# Side-chain preferences of a nanobody against the La RRM domain

The target is the RRM domain of human Lupus La protein.

Target sequence: RSVYIKGFPTDATLDDIKEWLEDKGQVLNIQMRRTLHKAFKGSIFVVFDSIESAKKFVETPGQKYKETDLLILFKDD

Starting nanobody, numbered sequentially rather than by an antibody scheme: QLQLVESGGGLVQAGGSMRLSCAASRNIDNYYFGWHRQAPGKQRELVAWIYDGQIGYADSVKGRFTISRDNTKNTVYLQMNSLKVEDTAVYYCAAIDRYDYEDYWGQGTQVTVSS

Modelled complex:
Amino acid sequence: RSVYIKGFPTDATLDDIKEWLEDKGQVLNIQMRRTLHKAFKGSIFVVFDSIESAKKFVETPGQKYKETDLLILFKDD
Amino acid sequence: QLQLVESGGGLVQAGGSMRLSCAASRNIDNYYFGWHRQAPGKQRELVAWIYDGQIGYADSVKGRFTISRDNTKNTVYLQMNSLKVEDTAVYYCAAIDRYDYEDYWGQGTQVTVSS
């Protein structure tokens, strides 16, 4: 039930990303991926409350953050 | 481990075309690929990505840029048409291992679009 998402701008904050996720399903955890220097990489891991919620999210086509198409994958691949 | 080498950059006039290549040092079947760019004074941005038959773009390049991959040559391409001065940037190829999500980056290739 973990999902990998890439394509966020590196200046996006956790609050920005939480807001974007509000209508995508019940999210339990968000991990912002960072370099060794703590800079945001533009990718996140998200844990949904169930496999069904994660599957619905991943299978929804055309997902976008602002002006960029997002890459969305199951993490357990 | 995985090494990526970009090529194909250079100087081009606005309205022109250019094709970037990203050669990988090994088989690319287990990697997701993207092209990023960084203009002077700006943050690096994802421009295009390709994964398992799916493709995405930044709105600023849709209809003008095309990402593709050739698994027999372990190479990913970015075809850039109708180039604009604002496309001027260093372009980076990036790969993500689909199992451990480690990032690999090329050194970058400069694209300069003159008016």
């Amino acid at each position: 039930r973990s999902v990998y998402i890439k394509g966020f701008p590196t200046d996006a904050t956790l609050d920005d990303i939480k807001e974007w996720l509000e209508d995508k399903g019940q999210v339990l955890n968000i991990q912002m991926r960072r370099t060794l220097h703590k800079a945001f990489k533009g990718s996140i891991f998200v844990v949904f409350d169930s496999i069904e919620s994660a599957k619905k999210f991943v299978e929804t086509p055309g997902q976008k953050y602002k002006e960029t198409d997002l890459l969305i994958l199951f993490k357990d691949d | 481990q995985l090494q990526l080498v970009e090529s194909g950059g250079g100087l081009v006039q606005a309205g022109g075309s250019m094709r970037l290549s990203c050669a990988a040092s090994r088989n690319i079947d287990n990697y997701y690929f993207g092209w990023h760019r960084q203009a002077p004074g700006k943050q690096r941005e994802l421009v295009a990505w390709i994964y398992d038959g799916q493709i995405g773009y930044a709105d600023s390049v849709k209809g003008r840029f095309t990402i593709s991959r050739d698994n027999t040559k372990n190479t990913v391409y970015l075809q850039m048409n109708s180039l604009k001065v604002e496309d001027t940037a260093v372009y980076y190829c990036a790969a993500i291992d689909r199992y451990d999500y480690e990032d690999y980056w090329g050194q970058g290739t400069q694209v300069t679009v003159s008016s």

All structures and effects on binding described here come from computational prediction, not measurement.

## CDR2 and the contacts of CDR1 and CDR3

The first candidate carries A58H in CDR2 and is predicted to bind better than the starting design. Alanine only grazes the target loop residues E67 and T68, whereas histidine rests against E67. Its compact, polar ring may suit this acidic neighbour. The candidate becomes the current lead.

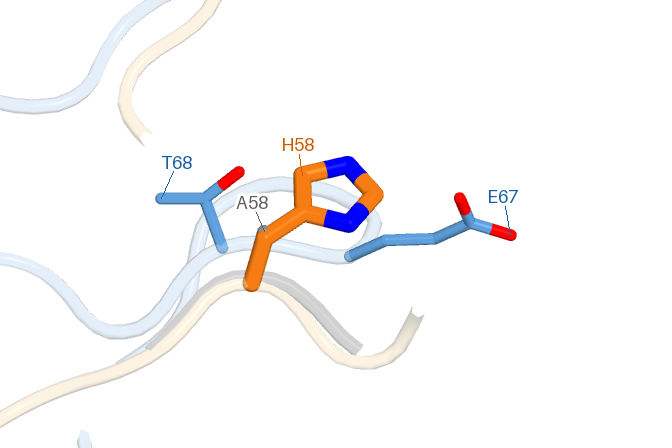
A58H beside target E67 and T68, with the old side chain in gray, the new one in orange and target residues in blue. Dashes in these pictures mark polar contacts in a single prediction; only those that persist from model to model count as bonds in the text.

R98S+Y101S, in CDR3, is expected to reduce affinity. In the lead, R98 lies against target L73 and hydrogen-bonds to the F74 backbone, while Y101 meets target Y4, F45 and K75 and forms hydrogen bonds with R33 and D76. Neither serine holds a lasting contact. Binder Y99 takes up target Y4 and F45, and Y51 reaches target L71, apparently without making up the loss. The lead is unchanged.

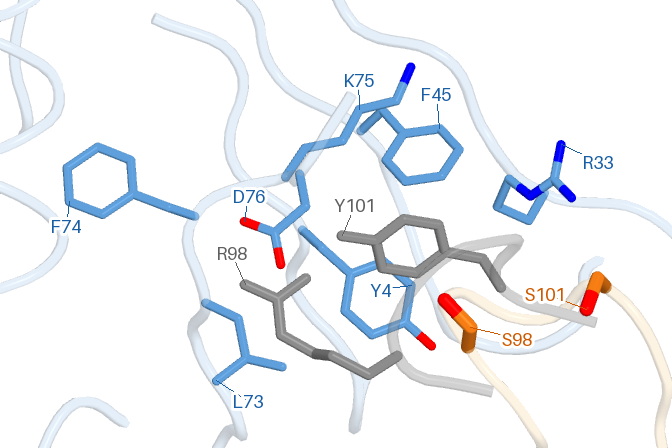
R98S+Y101S with target Y4, R33, F45, L73, F74, K75 and D76.

The candidate Y32W+H58K+R98W, which alters all three CDRs, is expected to be a weaker binder and is set aside. W32 keeps the tyrosine's contacts with target K6 and L71. K58 only brushes target E67 despite their opposite charges, and W98 spreads over target Y4, L71 and L73 but lacks the arginine's hydrogen bond to F74. Either loss could outweigh the added aromatic surface.

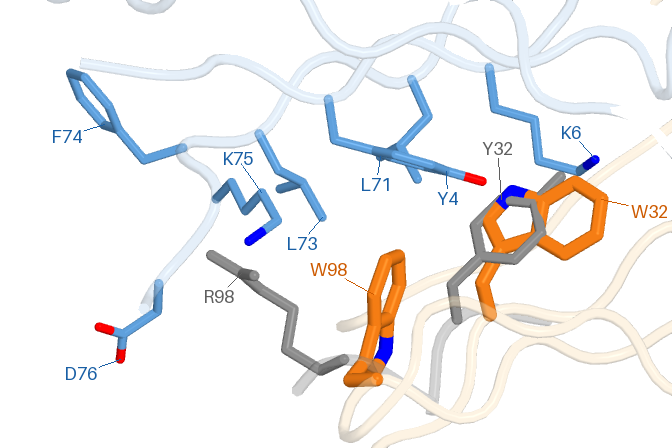
Y32W and R98W with target residues including Y4, K6, L71, L73 and F74.

I96V+Y99R, in CDR3, is expected to enhance affinity. Isoleucine sits against Y4 and K6 on a target strand, while the shorter valine scarcely reaches Y4. Position 99 exchanges a marginal contact with target D76 for one with D77. Arginine may complement this acidic end of the domain, but the contacts offer no clear explanation. Both substitutions join H58 in the current lead.

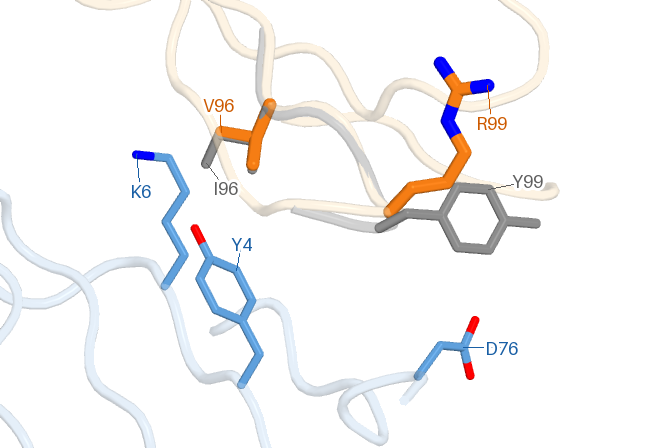
I96V+Y99R with target Y4, K6 and D76.

## CDR2 along the target loop and adjoining strand

Y57H leaves predicted affinity about the same and is not adopted. Both residues hydrogen-bond to target D69 through their backbone, which probably explains why exchanging the ring matters little.

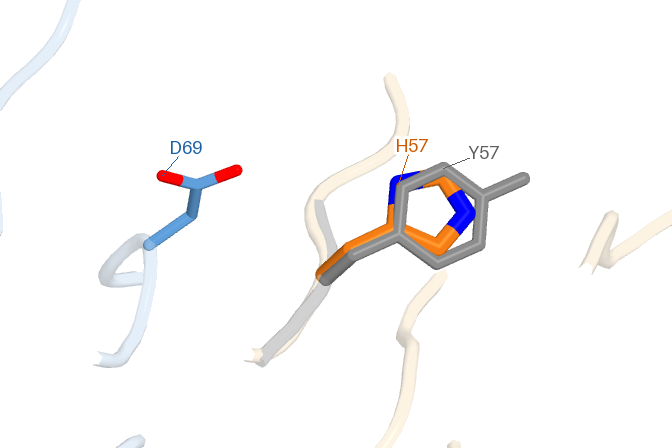
Y57H beside target D69.

With H58Y, the nanobody is predicted to bind worse. Tyrosine retains the contact with target E67 and adds T68, which framework residue L46 now also meets. These contacts do not account for the decline, although the site may prefer the smaller, more polar histidine ring. The lead keeps H58.

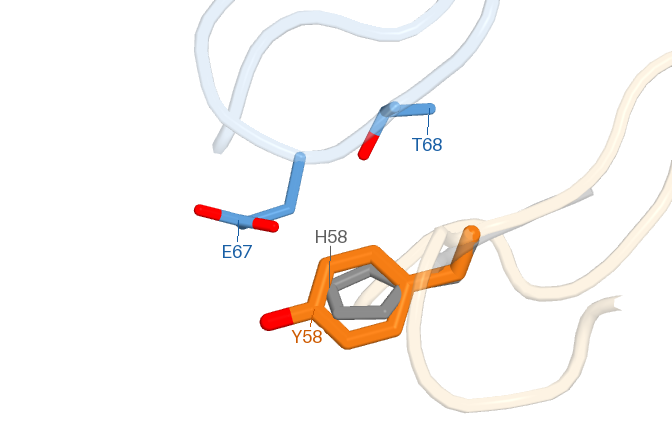
H58Y beside target E67 and T68.

W49K+G56N is expected to reduce affinity greatly. In the lead, W49 lies against target L70 and L71 and hydrogen-bonds to the D69 backbone, while G56 hardly engages target D69. The variant cannot be placed reliably on the target, so its contacts are unknown. A flexible, charged lysine is plausibly a poor replacement for an indole beside two leucines, though N56 may contribute. Neither substitution is kept.

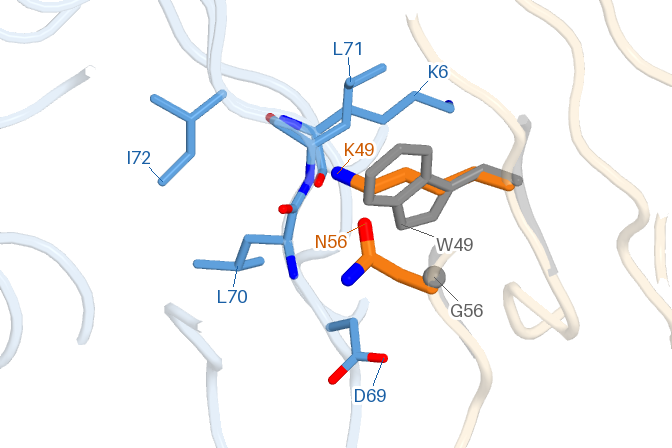
W49K+G56N laid onto the lead's pose, with target K6, D69, L70, L71 and I72.

Y51R gives a candidate expected to be a weaker binder. Tyrosine contacts target L73, and arginine adds both L71 and a hydrogen bond to the I72 backbone. However, binder Y32 loses its packing against target Y4 and L71. That disturbance, or the cost of placing a charge against leucines, may exceed the value of the new bond. The lead stays as it is.

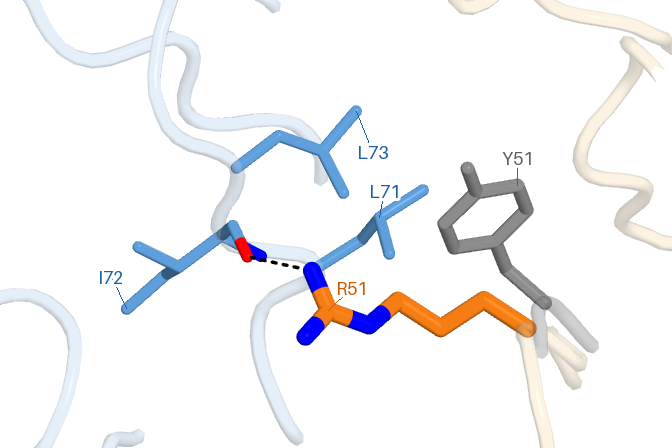
Y51R with target L71, I72 and L73.

## The CDRs across the target sheet and its margins

The candidate H58A+R98S is predicted to bind far worse and is discarded. Alanine gives up the close contact with target E67, and serine loses the salt bridge that R98 makes with target D76 in this lead. Binder Y32 also stops packing against target Y4. The earlier A58H result suggests that removing histidine explains part of the decline, but the share due to serine is not isolated.

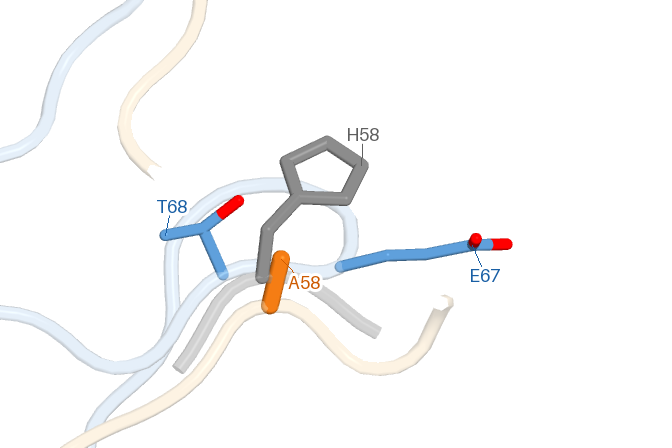
H58A beside target E67 and T68.

Y32F+Y57G+R99Y is expected to enhance affinity. In CDR1, phenylalanine loses the tyrosine's hydrogen bond to target Y4 and its contact with K6, yet still lies against Y4, L71 and L73, a largely nonpolar patch that may suit a plain aromatic ring. G57 preserves the backbone hydrogen bonds to target D69, the restored Y99 leans on target D76, and binder L46 reaches target K6. No single substitution can be credited, and all three enter the current lead.

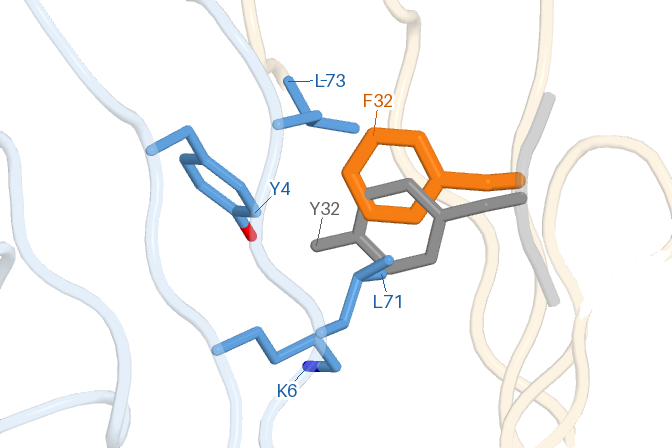
Y32F with target Y4, K6, L71 and L73.

With Y51V in CDR2, the candidate is expected to be a stronger binder. Valine touches the same target residues, L71 and L73, as tyrosine does in this lead, while binder Y101 loses a hydrogen bond to the target D76 backbone. The contacts alone therefore do not explain the gain. A compact, nonpolar side chain may fit these leucines better than either tyrosine or arginine. V51 is carried forward.

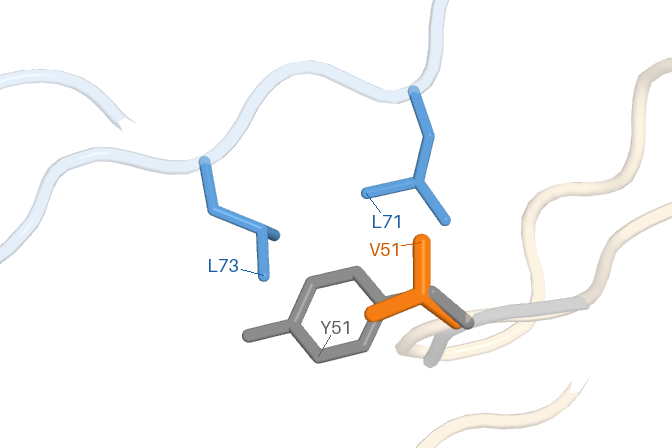
Y51V beside target L71 and L73.

H58F+Y101N is predicted to bind much worse. Like tyrosine before it, F58 meets target E67 and T68. N101 keeps the contacts with target Y4, F45 and R33 but no longer reaches K75. Elsewhere, binder F32 parts from target Y4 and L71, and binder D103 loses its salt bridge to target K41. The pair appears to loosen the interface beyond the substituted sites and is not retained.

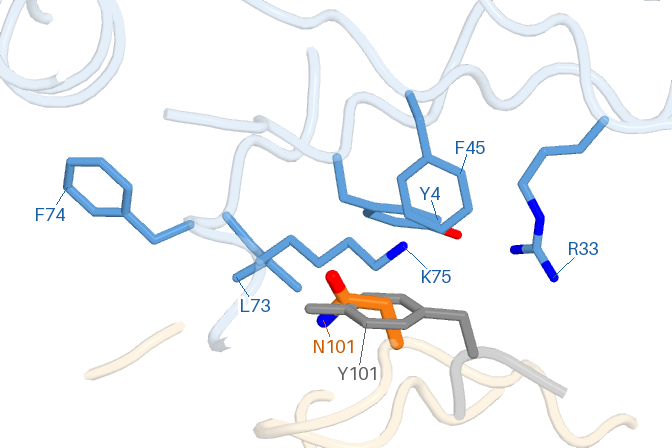
Y101N with target Y4, R33, F45, L73, F74 and K75.

## CDR2 together with the other binding loops

F32Y+W49K+G57Y is expected to yield a far weaker binder. No dependable complex emerges, so the fate of the lead's contacts with target Y4, D69, L70, L71 and L73 cannot be traced. Because Y32 and Y57 both occur in earlier leads with defined interfaces, loss of the tryptophan is the likeliest main cause. The current lead stands.

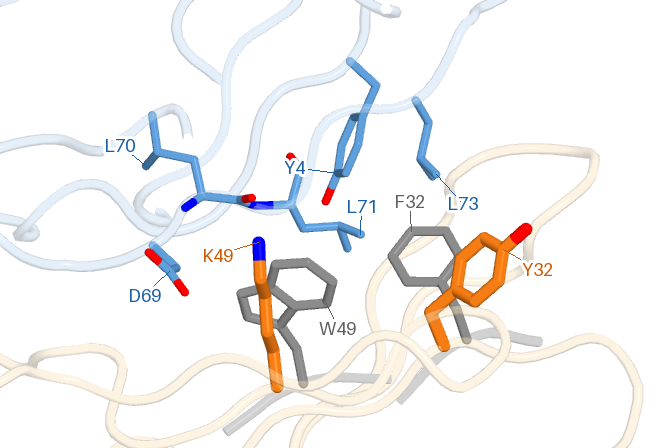
F32Y and W49K with target Y4, D69, L70, L71 and L73.

G56N+H58A+R98S is expected to reduce affinity sharply. N56 loses glycine's faint contact with target D69, A58 leaves target E67 and merely skims D69, and S98 gives up the arginine's contact with target L73. The nanobody shifts, gaining a salt bridge from its E102 to target R33, but F32 separates from target Y4 and L71, and framework H36 loses its hydrogen bond to target K6. H58 and R98 may together help set the binding orientation, and the lead is unchanged.

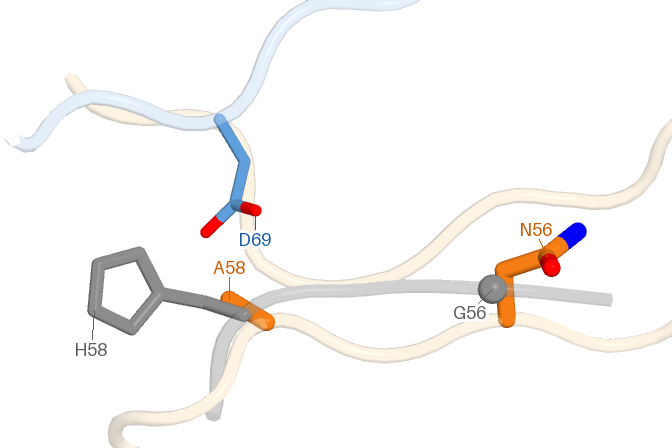
G56N and H58A beside target D69, with the lead laid onto the new pose.

The candidate W49K+H58A is predicted to bind far worse and is dropped. It removes both the indole against target D69, L70 and L71 and the histidine against target E67, and its position on the target is uncertain. The same uncertainty accompanies every candidate containing K49, which implicates that substitution even though it is never tested alone.

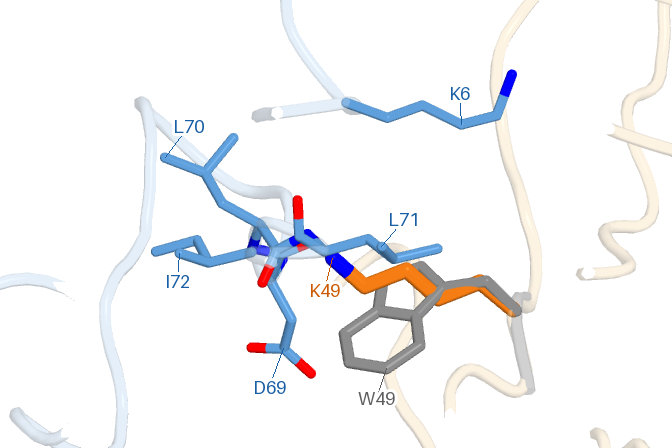
W49K laid onto the lead's pose, with target K6, D69, L70, L71 and I72.

G57H+Y101H is expected to reduce affinity and is not adopted. H57 maintains the backbone hydrogen bonds to target D69. H101 preserves the contacts with target Y4, R33, F45 and K75 and adds a hydrogen bond to the K75 backbone. No lost contact explains the result, although histidine may cover the aromatic patch less well than tyrosine, or position 57 may favor glycine.

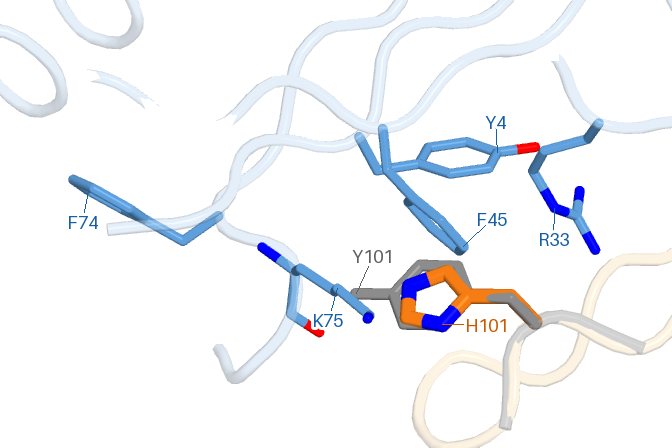
Y101H with target Y4, R33, F45, F74 and K75.

## The interface as a whole

The best design overall carries Y32F+Y51V+Y57G+A58H+I96V. It is predicted to bind far better than the starting nanobody, and its interface is modelled with confidence.

Final sequence: QLQLVESGGGLVQAGGSMRLSCAASRNIDNYFFGWHRQAPGKQRELVAWIVDGQIGGHDSVKGRFTISRDNTKNTVYLQMNSLKVEDTAVYYCAAVDRYDYEDYWGQGTQVTVSS

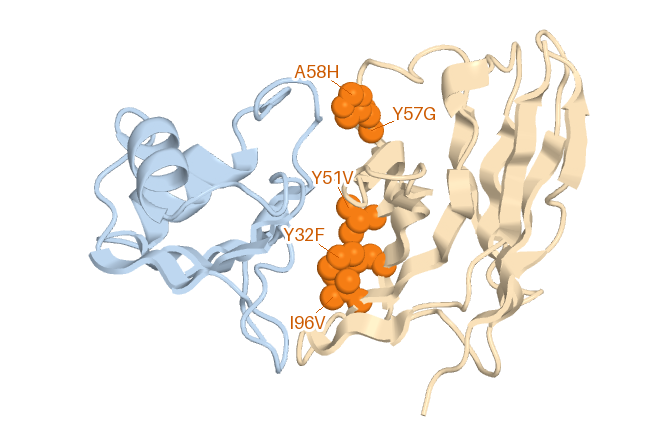
The final complex, with the target in pale blue, the binder in pale orange and side chains that differ from the start as orange spheres.

The predictions favor a binder that covers the target's exposed leucines and aromatic rings with largely nonpolar side chains. This means tryptophan at binder position 49 against target L70 and L71, a compact valine at 51 against L71 and L73, phenylalanine at 32 over Y4, L71 and L73, and tyrosine at 101 against Y4, F45 and K75. Arginine at 98 and valine at 96 also belong to the favored design, although, as for positions 32, 49 and 101, the evidence comes from combined substitutions.

Around this core, the predictions favor polar complementarity. Histidine is the preferred residue tested at 58, beside target E67, while position 57 holds target D69 through its backbone and needs no side chain to do so. Unvaried binder residues complete the modelled rim: H36 and Q43 hydrogen-bond to target K6 and T10, D59 and K62 form salt bridges with target K64 and D69, respectively, and D103 pairs with target R33 and K41.

The predictions disfavor a positive charge at binder positions 49 or 51, alanine or a larger ring at 58, and combinations that replace R98 or put a smaller polar residue at 101. Extra contacts alone are a poor guide, since several candidates gain them and are still expected to bind worse.